# Substitutions in an antibody Fv designed against a Bacteroidales single-stranded DNA-binding protein

Target sequence: MNKVFLVGNVGKDPEVKYLDQGKVVATFPVATTERGFTAPDGTVVQPQTEWHKVVAWGHSAKFAEQYIKCGNKVFIEGKLSTRSWVDSAGVTRYSTEVVVVNMEGMTAGKPKEDEAPMPNTPPF

Starting Fv: VH: EVQLLESGGGLVQPGGSLRLSCAASGFTFSSYAMSWVRQAPGKGLEWVSTIFGGSDLIYDAESVKGRFTISRDNSKNTLYLQMNSLRAEDTAVYYCAKDTLGASKGNKSDLEFPWGQGTLVTVSS VL: QSALTQPRSVSGSPGQSVTISCTGTRSDNINLRLVSWYQQHPGKAPKVIIYDVSKRPSGVPDRFSGSKSGNTASLTISGLQAEDEADYYCSAHAGNSELFGGGTKVTVL

Co-folded model of the target and the binder:
């Protein structure tokens, strides 16, 4: 089983690419923070923030494009995928991505706008 | 004490290159987005580039995209800006800054947003 | 030409309040939920005085306050003091970019 669950804050608006054959990908950073604590021996452990590279495909990419913005809180169900490559200086580099399976905006507005009642509608 | 110290500025001809460095101390460097912001003489602030804690989470201003490359070495608490194909309009003081984005409200370092004192880059014939 | 418009200058007497506006253009993706304000004295680096619209970093006096309404963010300096004479910049996000306003000089009369 390869599952990850994140609740965190979006660091930048999703970068969306429309690729060949109708494929769509969205990429954006998400911050999660673990609270600090004081250990029984008096050691203080500071809060720690982790930035995750979140990658969404297809429907999830289109959702991210439309509803996810920098500063939003987001829920992500996903899986880990790690890539590596050798850069121009000969150094091996790694990128661990969270590939979205399911995603919800936690600060997104309603799907539609409310309108004022029709003027001829009874007041109650 | 939280500090940022820039270095690597200087005089360079158009088309030249410089590499800026920023040494960070007093906070968990890898937890924060870091930015370069520049200010031309007598002008306002202009955002240049931002890198998040993941070293491949990078965002560049359109005016520098393809010419400047931000990077970080979290093991050395150091931020870099490789500037290539420099133009006269790149003349500015370059500031290293801890970004205001994305950190937890409960972390003491989230309430401190240091800027360095800047390093001057002059692009002139 | 900044997409965030600030007045070029504002002035006030000691003890008064001054307000600086930062207005986004109708163009594109300006996110005023994450407005920051910066103070810069001559020859010094900028200092963050407001982040996330209205929050103060450690050590910033509570006479600095931030707010927003519609497409305009505001910085208010109450109880104006001589040391508040400086340049002030707002910033916001637009898409994948960060934007700064053109800056406002605050003069203490």
């Amino acid at each position: 089983m390869n599952k990850v669950f994140l609740v965190g804050n979006v660091g930048k608006d999703p970068e969306v690419k429309y690729l060949d054959q109708g494929k769509v990908v969205a990429t954006f950073p998400v911050a999660t923070t673990e609270r600090g604590f004081t250990a029984p021996d008096g050691t203080v452990v500071q809060p720690q923030t982790e930035w995750h590279k979140v990658v969404a495909w297809g429907h999830s990419a289109k959702f991210a494009e439309q509803y996810i913005k920098c500063g939003n809180k987001v829920f992500i169900e996903g899986k880990l995928s790690t890539r590596s490559w050798v850069d121009s200086a000969g150094v091996t580099r790694y990128s661990t991505e969270v590939v979205v399976v399911n995603m919800e905006g936690m600060t997104a507005g309603k799907p539609k706008e409310d309108e004022a009642p029709m003027p001829n509608t009874p007041p109650f | 004490e939280v500090q940022l110290l820039e270095s690597g500025g200087g005089l360079v001809q158009p088309g030249g290159s410089l590499r800026l460095s920023c040494a960070a101390s007093g906070f968990t460097f890898s937890s924060y987005a870091m930015s370069w912001v520049r200010q031309a003489p007598g002008k306002g602030l202009e955002w240049v580039s931002t890198i998040f804690g993941g070293s491949d989470l990078i965002y560049d201003a359109e005016s520098v995209k393809g010419r400047f490359t931000i990077s970080r070495d979290n093991s050395k608490n150091t931020l870099y800006l490789q500037m290539n194909s420099l133009r006269a309009e790149d003349t500015a003081v370059y500031y290293c800054a801890k970004d205001t984005l994305g950190a937890s409200k409960g972390n003491k370092s989230d309430l401190e947003f240091p800027w360095g004192q800047g390093t001057l880059v002059t692009v002139s014939s | 030409q900044s997409a965030l418009t600030q007045p070029r200058s504002v002035s006030g007497s000691p003890g008064q309040s001054v307000t600086i506006s930062c207005t986004g253009t109708r163009s594109d993706n300006i996110n005023l939920r994450l407005v920051s304000w910066y103070q810069q004295h001559p020859g010094k680096a900028p200092k963050v005085i407001i982040y996330d619209v209205s929050k103060r970093p450690s050590g910033v006096p509570d006479r600095f306050s931030g707010s927003k309404s519609g497409n305009t963010a505001s910085l208010t300096i109450s109880g104006l003091q001589a040391e508040d004479e400086a340049d002030y910049y707002c910033s916001a996000h637009a898409g994948n970019s960060e934007l700064f306003g053109g800056g406002t000089k605050v003069t203490v009369l």

The target is a single-stranded DNA-binding protein from Bacteroidales, or possibly one domain of it. The site spans strand residues, including P29, T49, W51, K53 and S95, and loop residues, including K12, D13 and C70. All structures and binding effects described here are computed, and none has been measured.

Binder residues are marked HC (heavy chain) or LC (light chain), and unmarked residues belong to the target. Numbering is sequential along each chain. Each round is compared with the baseline, the best design up to that point.

## Round 1: HC Y59Q and LC G95Y

HC Y59 rests against target K12 and P29, while LC G95 grazes D13. Changing them to glutamine and tyrosine, respectively, is predicted to impair binding severely. The variant has no reliable pose. Loss of aromatic packing and crowding at the former glycine are both plausible causes, and the starting design remains the baseline.

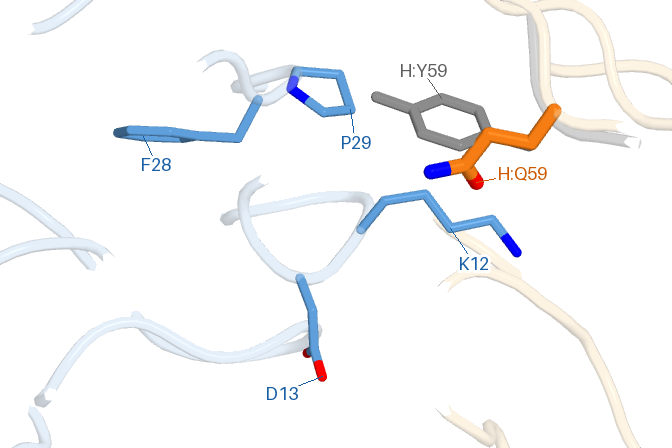
HC Y59Q is overlaid on the earlier pose, with the old side chain gray, the new one orange and target K12, D13, F28 and P29 blue. These views use one predicted model apiece and draw its polar contacts as dashes; the discussion ignores those that don't recur across predictions.

## Round 2: LC N31L and LC R33K

LC N31 hydrogen-bonds to the backbone of target C70, and LC R33 lightly touches K69, C70 and N72. With leucine and lysine in their places, predicted binding is much poorer, and the pair is dropped. The complex cannot be modelled with confidence. Leucine's side chain cannot form the asparagine's hydrogen bond, which may contribute.

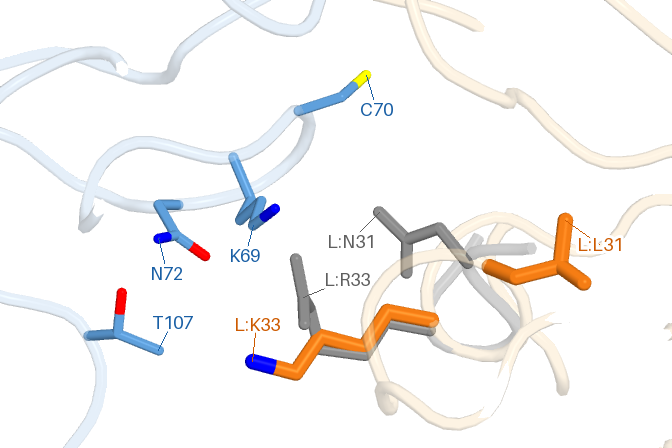
LC R33K and LC N31L are shown with target K69, C70, N72 and T107.

## Round 3: HC S31R and LC G95L

HC S31 sits against target T49 and hydrogen-bonds to its backbone, while its own backbone bonds to W51. LC G95 lies at the edge of D13. Introducing arginine and leucine is predicted to impair binding greatly, so the baseline stands. No dependable pose emerges, perhaps because one or both positions lack room for a large side chain.

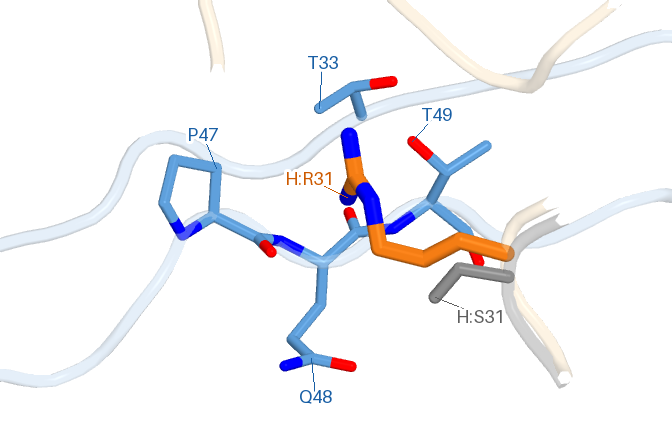
HC S31R is overlaid on the earlier pose beside target T33, P47, Q48 and T49.

## Round 4: LC L34F and LC N96Q

LC L34 contacts target C70, and LC N96 hydrogen-bonds through its backbone to K12. The substitutions are predicted to improve binding, and both enter the baseline.

LC F34 covers G71 as well as C70. LC Q96 keeps the K12 bond, adds hydrogen bonds to the backbone of D13 and P14, and lies against E15. Glutamine's extra methylene probably brings its amide within reach of this loop, though the broader phenylalanine contact may share the credit.

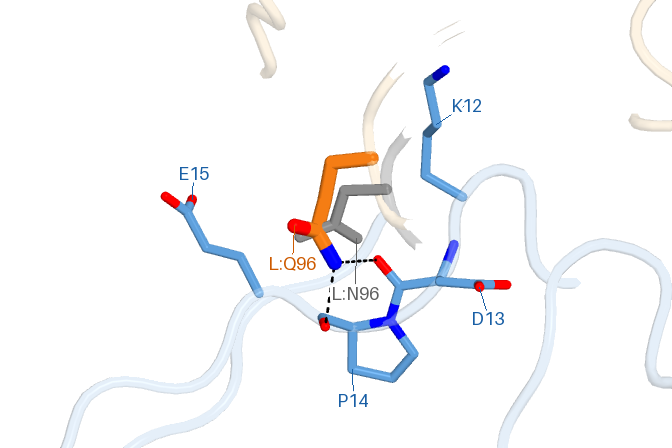
LC N96Q is shown with target K12, D13, P14 and E15.

## Round 5: HC S55G, HC L57M and HC S104T

HC S55 skims target W51, HC L57 packs against P29 and K53, and HC S104 hydrogen-bonds to T49. Predicted binding improves with the three substitutions, which are all carried forward.

The pose shifts, and HC M57 extends across T27, F28, P29 and K53. HC T104 rests on T33 and P47 instead of bonding to T49, while HC G55 has no persistent contact. HC D56 trades its salt bridge with K53 for packing against it. Flexible methionine may follow the strand surface better than branched leucine, but its effect is not isolated.

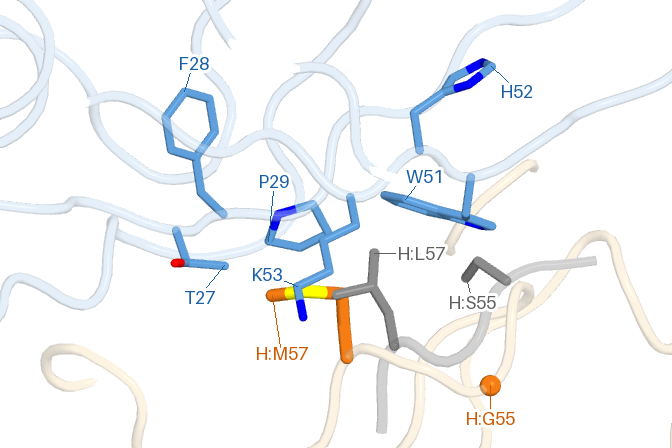
HC L57M and HC S55G are shown with target T27 to P29 and W51 to K53.

## Round 6: LC S91D and LC S97L

LC S91 and LC S97 make only glancing contact with target F124 and K12, respectively. Aspartate and leucine are predicted to leave binding essentially unchanged and are not kept. LC D91 has no stable contact and LC L97 still only brushes K12, suggesting that both lie at the margin of the interface.

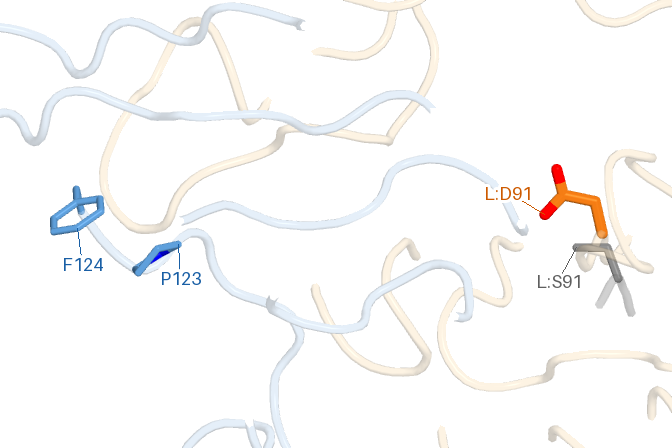
LC S91D is shown with target P123 and F124.

## Round 7: HC D56S and LC Q96N

HC D56 packs against target K53 and S95 and hydrogen-bonds to S95, while LC Q96 engages the stretch from K12 to E15. Shortening both side chains is predicted to impair binding sharply, and the baseline is retained.

HC S56 scarcely reaches its former partners, and LC N96 keeps only the backbone bond to K12. Reach appears to matter, consistent with round 4, although the loss cannot be divided between the positions.

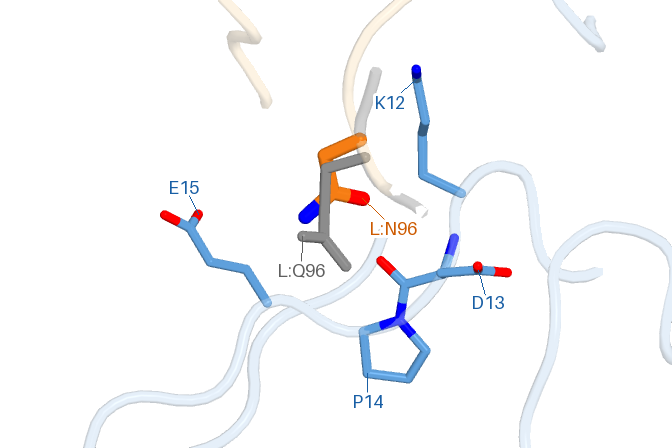
LC Q96N is shown with target K12, D13, P14 and E15.

## Round 8: LC H93E and LC S97K

LC H93 lies against target C70 and P122, and LC S97 brushes K12. The two charged replacements are predicted to improve binding and join the baseline.

Their own contacts do not explain this: LC E93 sits near the like-charged D13, and LC K97 has no lasting target contact. The benefit may be indirect, since LC R33 gains a salt bridge with D13 and a hydrogen bond to the C70 backbone, and the backbone of HC R72 now bonds to target R93.

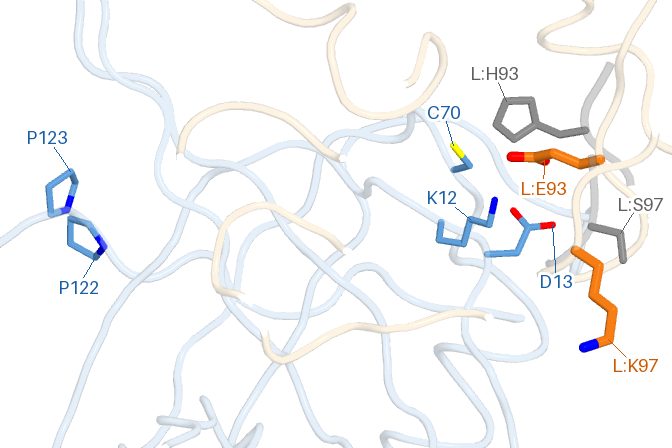
LC H93E and LC S97K are shown with target K12, D13, C70, P122 and P123.

## Round 9: HC Y32F and LC R33K

HC Y32 grazes target W51, while LC R33 bonds to D13 and the C70 backbone. Predicted binding is about the same after these conservative substitutions, so the baseline stays.

In a shifted pose, HC F32 still grazes W51, LC K33 only skims G71, and LC E93 gains packing against K12. The arginine's bonds thus seem dispensable here, possibly because the new packing compensates.

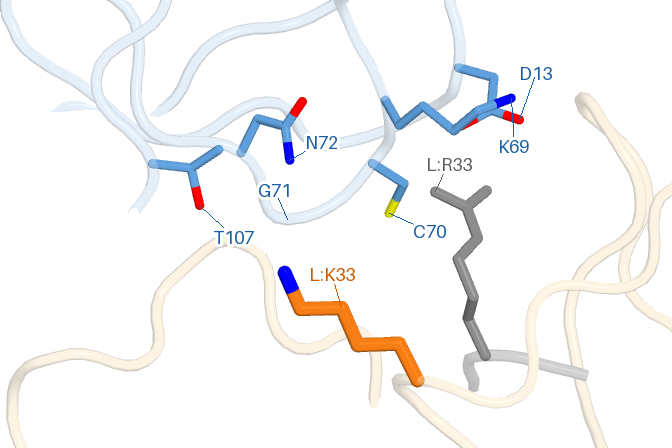
LC R33K is shown with target D13, K69 to N72 and T107.

## Round 10: HC D56N and LC N31L

HC D56 contacts target K53 and S95, and LC N31 now only grazes D13. Asparagine and leucine at these positions are predicted to impair binding, and neither is adopted.

HC N56 preserves the aspartate's contacts and adds a hydrogen bond to the T96 backbone. However, LC L31 has no steady partner, and HC R72 loses its bond to target R93. That loss, or the removal of negative charge near K53, may outweigh the added bond. LC L31, also present in round 2, could equally be responsible.

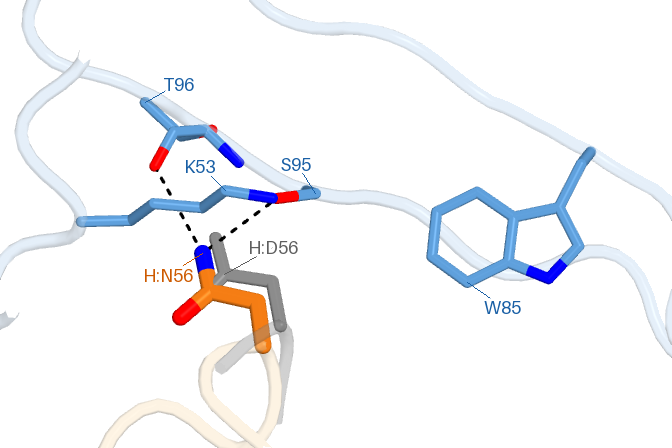
HC D56N is shown with target K53, W85, S95 and T96.

## Round 11: HC Y32P, HC G53L and LC R33S

HC Y32 and HC G53 lightly touch target W51, and LC R33 links D13 and C70. Together the substitutions are predicted to impair binding heavily and are discarded.

The Fv takes a different pose, in which LC S33 is disengaged, HC P32 grazes W51, and HC L53 grazes W51 and H52. Adding proline and removing glycine both restrict a backbone, so the HC loops may be reshaped.

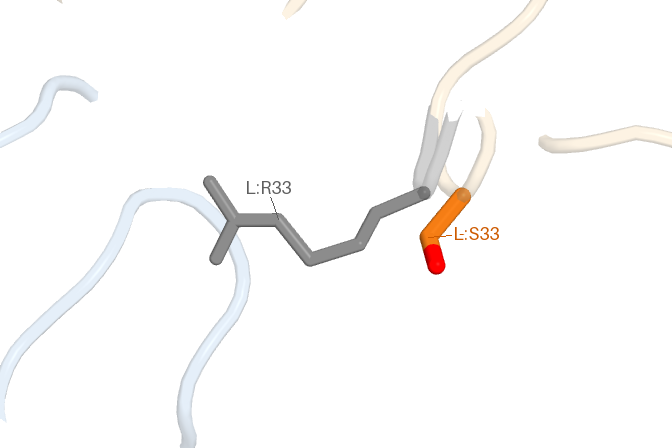
LC R33S is shown with the old binder overlaid on the new pose and no target residue near enough to draw.

## Round 12: HC S30R and HC F52G

HC S30 skims target T49 and W51, whereas HC F52 nestles against G11, K12, P29 and W51. A large drop in predicted binding follows the change to arginine and glycine, leaving the baseline in place. The variant cannot be positioned reliably. Removing a ring that spans loop and strand residues is a likely cause, although HC R30 may contribute.

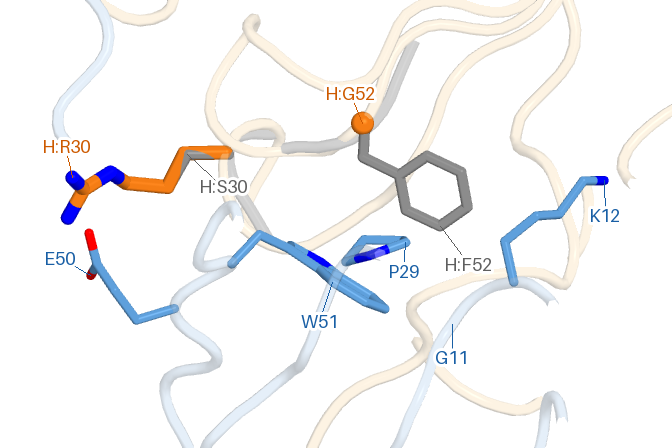
HC F52G and HC S30R are overlaid on the earlier pose beside target G11, K12, P29, E50 and W51.

## Round 13: HC Y32T and HC N107S

HC Y32 has slight contact with target W51, as does HC N107 with P47 and T49. The smaller threonine and serine are predicted to impair binding severely and are not retained.

The pose is different, and neither new residue holds a target contact. Such faint original contacts hardly explain the loss. An aromatic ring at HC 32 may support the loop's shape, which would also fit rounds 9 and 11.

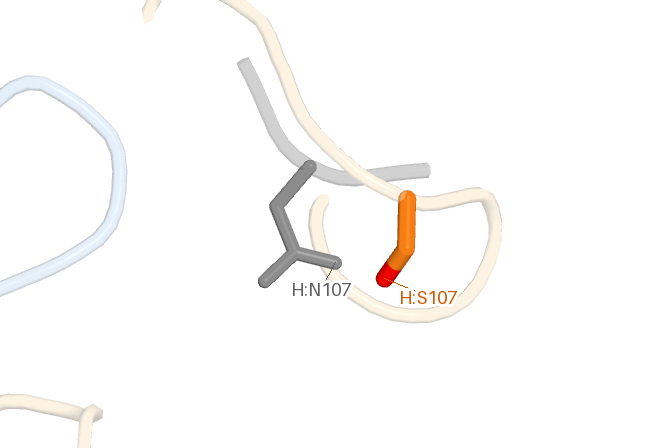
HC N107S is shown with the old binder overlaid on the new pose and no target residue within drawing range.

## Round 14: HC S31D, HC F52L and LC G95R

HC S31 bonds to target T49 and W51, HC F52 covers G11, K12, P29 and W51, and LC G95 borders D13. This combination is predicted to impair binding greatly, so the baseline holds. No trustworthy pose is available. Each position also figures in an earlier large loss, suggesting tight size or shape requirements, but none is tested alone.

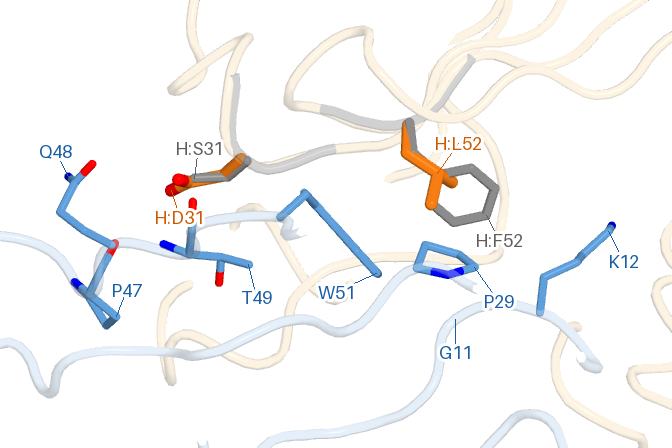
HC F52L and HC S31D are overlaid on the earlier pose beside target G11, K12, P29, P47 to T49 and W51.

## Round 15: HC G53N and LC R33Y

HC G53 just reaches target W51, and LC R33 pairs with D13 and bonds to the C70 backbone. Predicted binding is far weaker with asparagine and tyrosine, and both are rejected. The pose is too uncertain to assign contacts. As in round 11, the cause may be loss of the glycine or of the positive charge at LC 33, which lysine preserves in round 9.

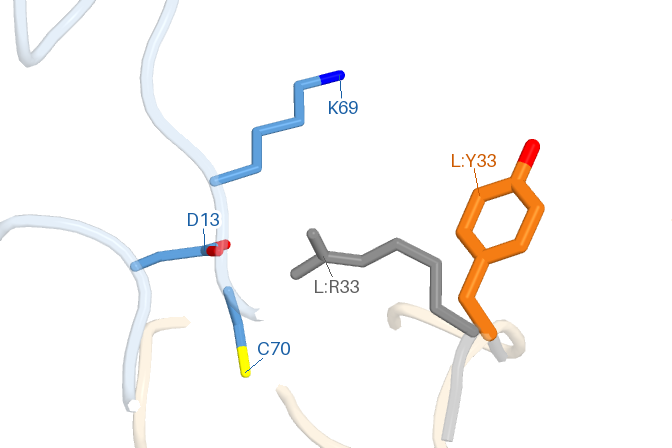
LC R33Y is overlaid on the earlier pose beside target D13, K69 and C70.

## The resulting design

The best design is the baseline set in round 8, which is predicted to bind far better than the starting Fv and has a confidently modelled interface. It carries HC S55G, HC L57M, HC S104T, LC L34F, LC H93E, LC N96Q and LC S97K.

Final Fv: VH: EVQLLESGGGLVQPGGSLRLSCAASGFTFSSYAMSWVRQAPGKGLEWVSTIFGGGDMIYDAESVKGRFTISRDNSKNTLYLQMNSLRAEDTAVYYCAKDTLGATKGNKSDLEFPWGQGTLVTVSS VL: QSALTQPRSVSGSPGQSVTISCTGTRSDNINLRFVSWYQQHPGKAPKVIIYDVSKRPSGVPDRFSGSKSGNTASLTISGLQAEDEADYYCSAEAGQKELFGGGTKVTVL

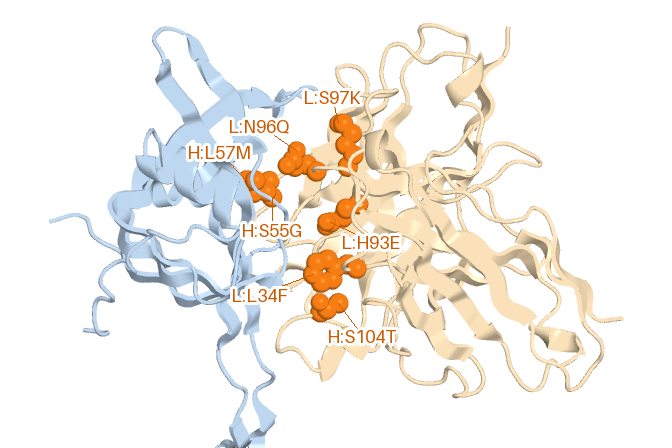
The whole final complex is shown with the target pale blue, the binder pale orange and side chains that differ from the start as orange spheres.

## What the target wants from a binder

Because substitutions always come in groups, preferences at single positions are inferences. Over the target's strands, the predictions favor an aromatic ring at HC 52 against P29 and W51, and a flexible hydrophobic side chain at HC 57 along T27 to P29. Beside these, they favor a small hydrogen-bonding residue at HC 31 for T49 and aspartate at HC 56 for K53 and S95.

At the target's loops, they favor glutamine at LC 96, long enough to reach the D13 and P14 backbone, and phenylalanine at LC 34 against C70. A positive side chain suits LC 33, near D13 and C70, while the untested LC E98 forms a salt bridge with K12. LC E93 and LC K97 are favored as a pair, apparently indirectly.

The predictions argue against combinations that remove the rings at HC 32, HC 52 or HC 59, shorten HC 56 and LC 96, put leucine at LC 31, or enlarge HC S31, HC G53 or LC G95.